# Shaping a minibinder against a Bacteroidota beta-lactamase

This site on a Bacteroidota beta-lactamase posed a mixed chemical problem. Loops rich in asparagine, serine and threonine lay beside helices bearing aromatic and methionine side chains, so an 84-residue minibinder had to cover greasy surface while compensating polar groups for the water they lost. Every structure and binding effect described here is a computational prediction, not a measurement.

Target sequence: MKKINLFFVFFIVFCFYSKAQTADDSLLNFIATHKSNSSIYLLQNDTLVAHLNENKMMPLASTVKIFVAIEFAKQVAKQIISEADMVALTDLEKYYLPNTDGNAHPNWITYEKKLGHLINDSVQLLDVARGMIMFSSNANTEFLMEVLGIDNIKNNIALLGIKNHTAIFPLVASLFMYQNPKNKNEDKVLKGINRLSDEQYCRFIYDMHKALTFDTLLKSKFRPQDLSMKMQKMWSDKLPSSTTKEYVRICTILNNRAFFDEDTYAVLSSVLETLTENPANKKWLKHAGTKGGSTAWVLTKALYATTQQGNKIEIAYFFNNLTLQQNNMLQGWMNSFEIALLSDNNFRKKVALQVN

Starting binder: ERMLFVFSYDSDGDDDDGDDDLFSDKVFIEAKNLKEAFRKFEEFYNSVKDQLSPRVQRVQEKMLKLLKEGKKTPNFSWGYIFVF

Each variant was made from the best design so far and compared with it. All mutations were in the binder.

## 1. V27->N

V27->N, in the second strand, gave a far poorer predicted binder and was dropped. Valine had only grazed target N328, and the variant could not be placed on the target with confidence. So small a contact hardly explains the loss. Possibly asparagine, which suits strands less well than valine, disturbed the binder's own fold.

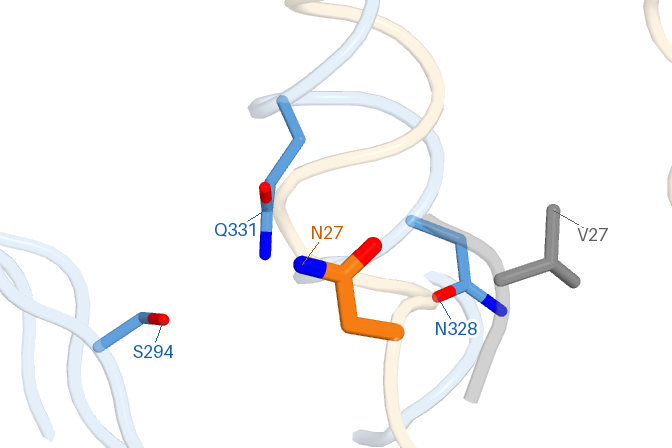
V27->N laid onto the earlier design's pose near target S294, N328 and Q331, with the old side chain gray, the new one orange and target residues blue. Each close-up shows one of several predicted models, with close polar atoms joined by dashes; the description keeps to bonds found in a majority of the models.

## 2. V83->I

V83->I, in the C-terminal loop, left predicted binding about the same. Valine had brushed target T100 and S294, whereas isoleucine rested against L171 and W235 and made a backbone hydrogen bond to N138. The extra carbon apparently fitted without adding much, and valine stayed.

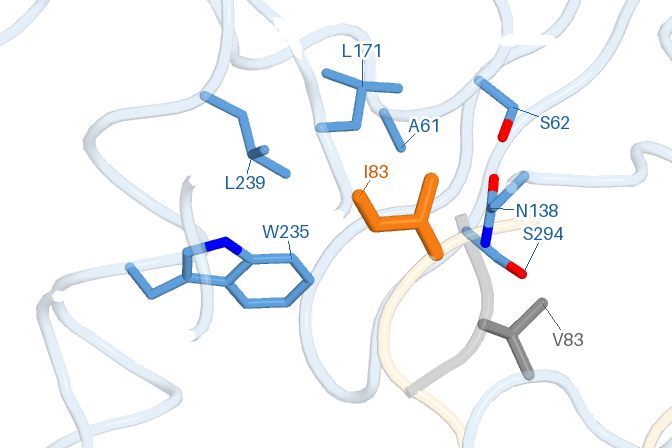
V83->I with target residues including N138, L171 and W235.

## 3. F84->I

F84->I, at the binder's last residue, was predicted to boost binding. The backbone kept its hydrogen bonds to target S62 and S294, and isoleucine added packing against D101 and S136. Nearby, binder I81 gained contact with target T100 and L227. A smaller, branched side chain may have let the whole tail settle more snugly. This became the best design so far.

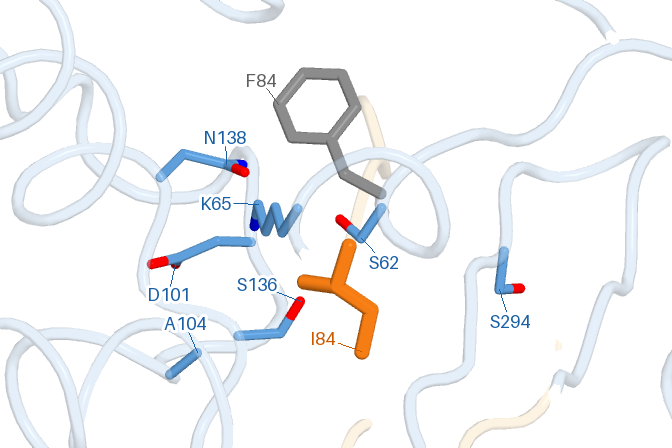
F84->I among target residues including S62, D101, S136 and S294.

## 4. F44->S

The predicted effect of F44->S, in the first helix, was negative. Phenylalanine had lain across target Q325, N328 and M329, while serine found no lasting partner. A broad ring can cover both methionine and the carbon portions of polar side chains, which serine was probably too small to do. F44 was retained.

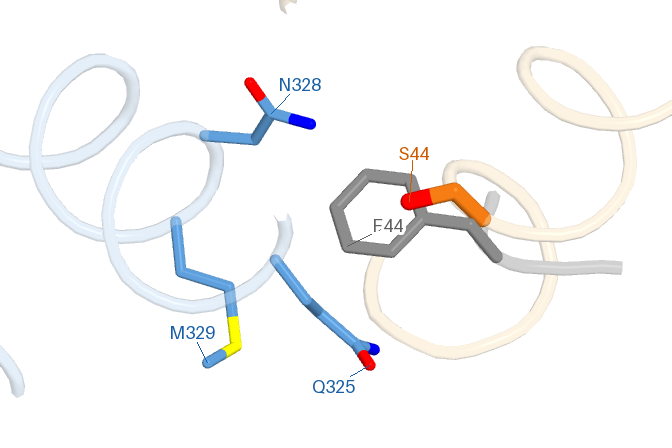
F44->S beside target Q325, N328 and M329.

## 5. D12->F and I81->G

Together, the loop mutations D12->F and I81->G made a better predicted binder. Position 12 exchanged a salt bridge with target K114 for packing against Y111, M134 and F135. Position 81 gave up contacts with target T100, L175, F222, P224 and L227, remaining just within reach of Q232, while binder F82 picked up P224. Binder D10 lost its hydrogen bond to target N107.

Covering an aromatic patch can be worth more than an exposed salt bridge, and glycine may have relaxed the tail, but neither mutation was tested alone. Both were carried forward.

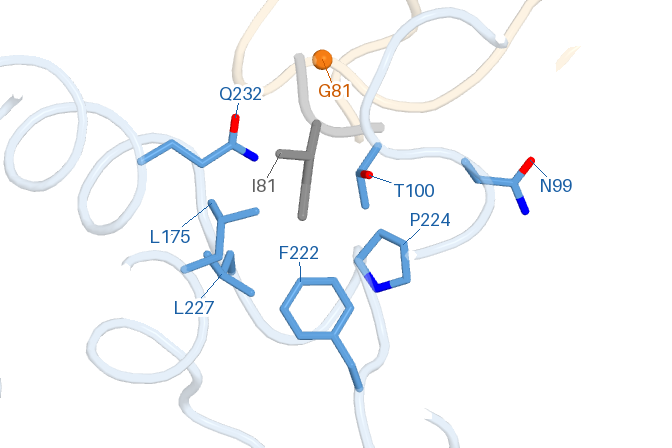
I81->G with target residues including T100, P224, L227 and Q232.

## 6. K26->N and G79->N

Pairing K26->N in the second strand with G79->N in the third had a neutral predicted effect. Both positions had previously made only glancing contact. Binder N26 now formed a backbone hydrogen bond to target Q331, and binder N79 bonded to the backbone of target N99 and packed against P224. However, binder Y80 lost its own backbone bond to N99, so gains and losses may have cancelled. Neither mutation was kept.

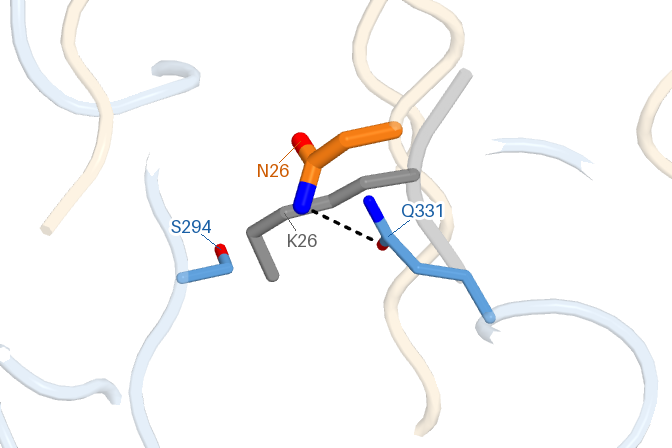
K26->N near target S294 and Q331.

## 7. D10->T

With D10->T in the first strand, the predicted effect was positive. Aspartate had by now only a faint touch on target N107 and F135. Threonine restored the hydrogen bond to N107, and binder F12 spread onto target N107, T110 and K114. Threonine combines a hydroxyl with a preference for strands, which plausibly helped position the neighboring loop. This variant became the best design so far.

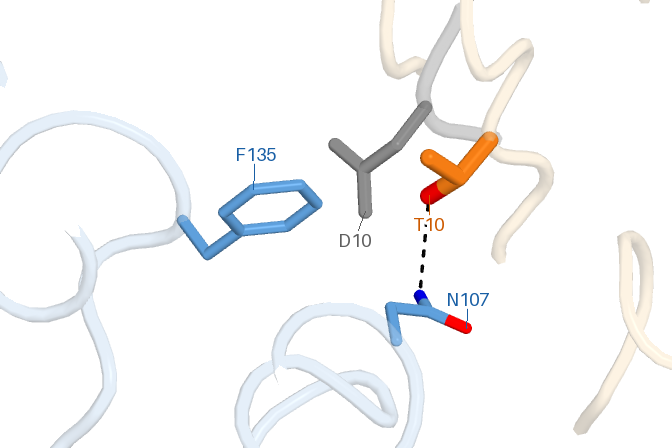
D10->T beside target N107 and F135.

## 8. R2->T

R2->T, in the N-terminal loop, made no appreciable difference to predicted binding. Neither residue held a contact with the target, suggesting that this charge mattered little to the interface. Arginine stayed.

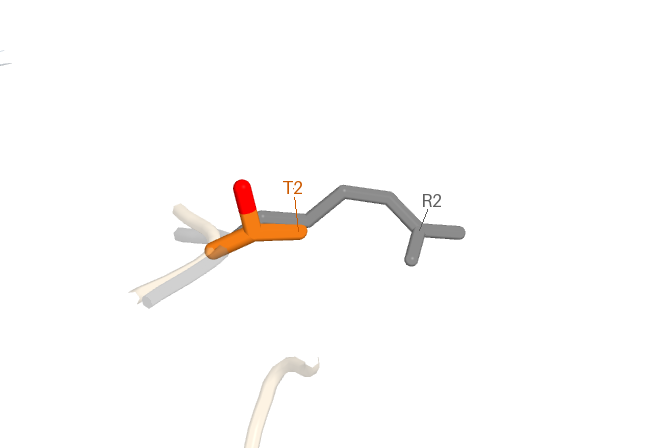
R2->T, with no target residue close enough to draw.

## 9. V83->P

V83->P was predicted to diminish binding and was set aside. In the best design so far, this tail valine used its backbone to hydrogen-bond with target T100 and N138. Proline lost both bonds and merely skimmed the surrounding surface. It has no backbone NH to donate and restricts the chain's shape, either of which could account for the result.

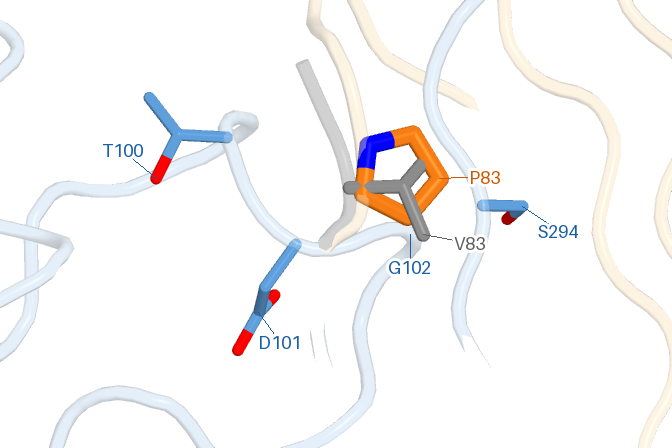
V83->P near target T100, D101, G102 and S294.

## 10. V56->T and V83->G

Combining V56->T in the second helix with V83->G in the tail produced a poorer predicted binder. Threonine kept valine's packing against target G332 and added a hydrogen bond to its backbone. Glycine preserved the bond to target N138 but lost the one to T100, as proline had. A looser tail is a reasonable suspect, although V56->T could also have contributed. Both were dropped.

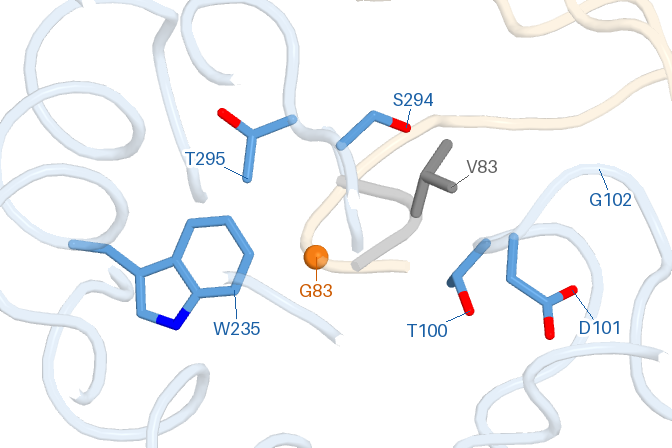
V83->G with target residues including T100, W235 and S294.

## 11. L22->Y and V27->S

L22->Y in a loop and V27->S in the second strand were together predicted to diminish binding sharply. Leucine had covered target M134 and F135, whereas tyrosine lay against Y111, and binder F12 lost contact with target T110 and K114. Serine retained little of valine's packing against target N328. The blame cannot be divided, but both variants with a polar residue at 27 fared very badly, which suggests that valine mattered. The pair was discarded.

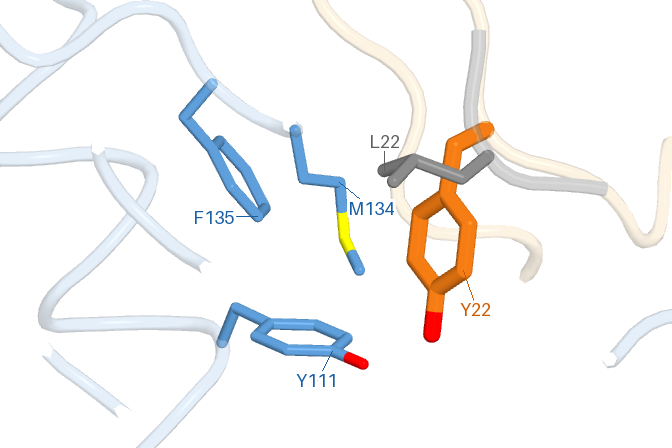
L22->Y beside target Y111, M134 and F135.

## 12. V56->I

Predicted binding was essentially unchanged by V56->I in the second helix. Both side chains rested on target G332. A glycine offers only backbone to pack against, so the larger residue probably found little more to cover. Valine was kept.

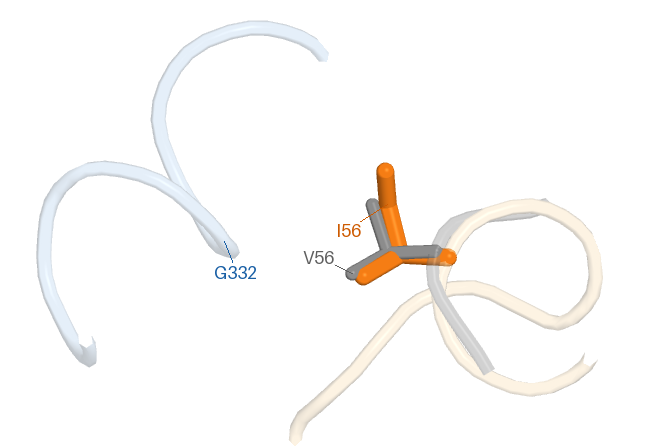
V56->I next to target G332.

## 13. S77->Y

S77->Y, in the third strand, was neither a better nor a poorer predicted binder. Tyrosine kept serine's contact with target N103, reached G102 and hydrogen-bonded to N99. Meanwhile, binder Y80 lost its backbone bond to N99, and binder F82 lost contact with target W235. New interactions again seemed to displace existing ones, and serine remained.

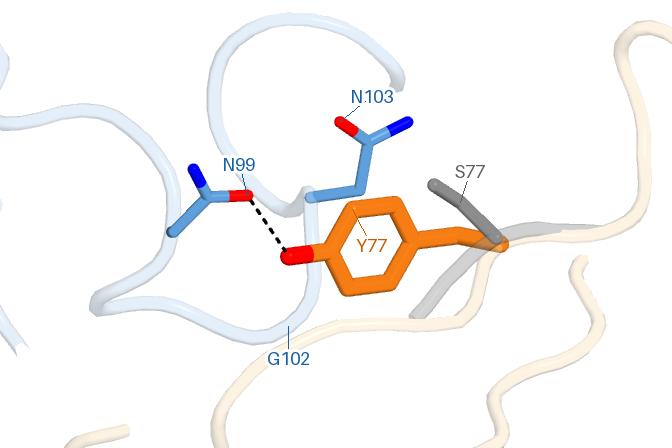
S77->Y near target N99, G102 and N103.

## 14. S53->H and G81->Y

The loop mutations S53->H and G81->Y had a negative predicted effect. Histidine, like serine, made only slight contact around target G332 and S336. Tyrosine packed along target N99 to G102, where glycine had hardly engaged, but binder S8, F12 and L22 lost contact with target G102, F135 and M134, respectively. Bulk at 81 may have shifted the binder, though histidine's share is unknown. Neither was adopted.

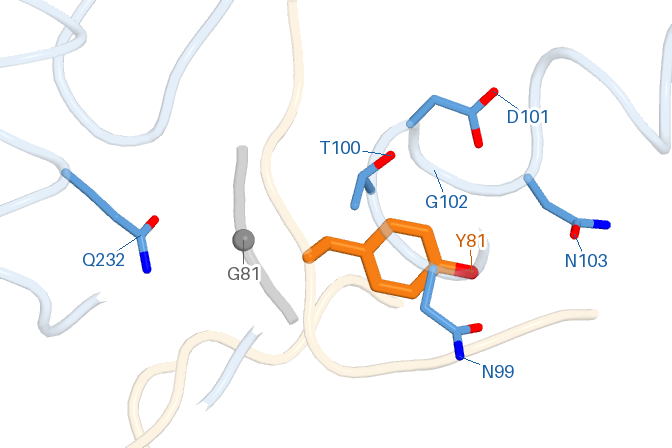
G81->Y with target residues including N99, T100, D101 and G102.

## The final design and what this target wants

The overall best was variant 7, which carried D10->T, D12->F, I81->G and F84->I. It was a far better predicted binder than the start, with a confidently modelled interface.

Final binder: ERMLFVFSYTSFGDDDDGDDDLFSDKVFIEAKNLKEAFRKFEEFYNSVKDQLSPRVQRVQEKMLKLLKEGKKTPNFSWGYGFVI

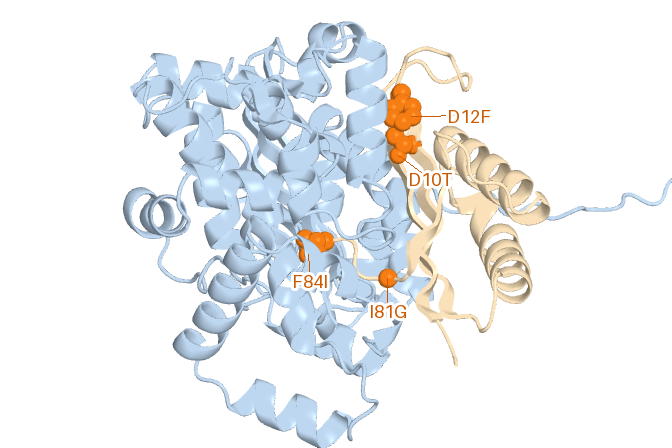
The final complex, with the target pale blue, the binder pale orange and side chains that differ from the start as orange spheres.

The predictions favored a binder tail that combined backbone hydrogen bonds with hydrophobic packing. Binder Y80, V83 and I84 paired with the backbone of target N99, T100 and S294, while binder F82 sat against target L175, P224, L227 and W235. Isoleucine was preferred to phenylalanine at 84, and either valine or isoleucine served at 83.

Around the target's Y111 and F135, they favored hydrophobic binder residues, F12 and L22, supported by a small hydrogen-bonding threonine at 10. The evidence for F12 was shared with G81. Along the target helix bearing N328, they favored valine at binder position 27 and a large ring at 44.

The changes to avoid, by these predictions, were polar residues at 27, serine at 44 and proline at 83, and less certainly glycine at 83 or tyrosine at 81. Extra hydrogen bonds brought no predicted gain in variants that gave up an existing backbone bond.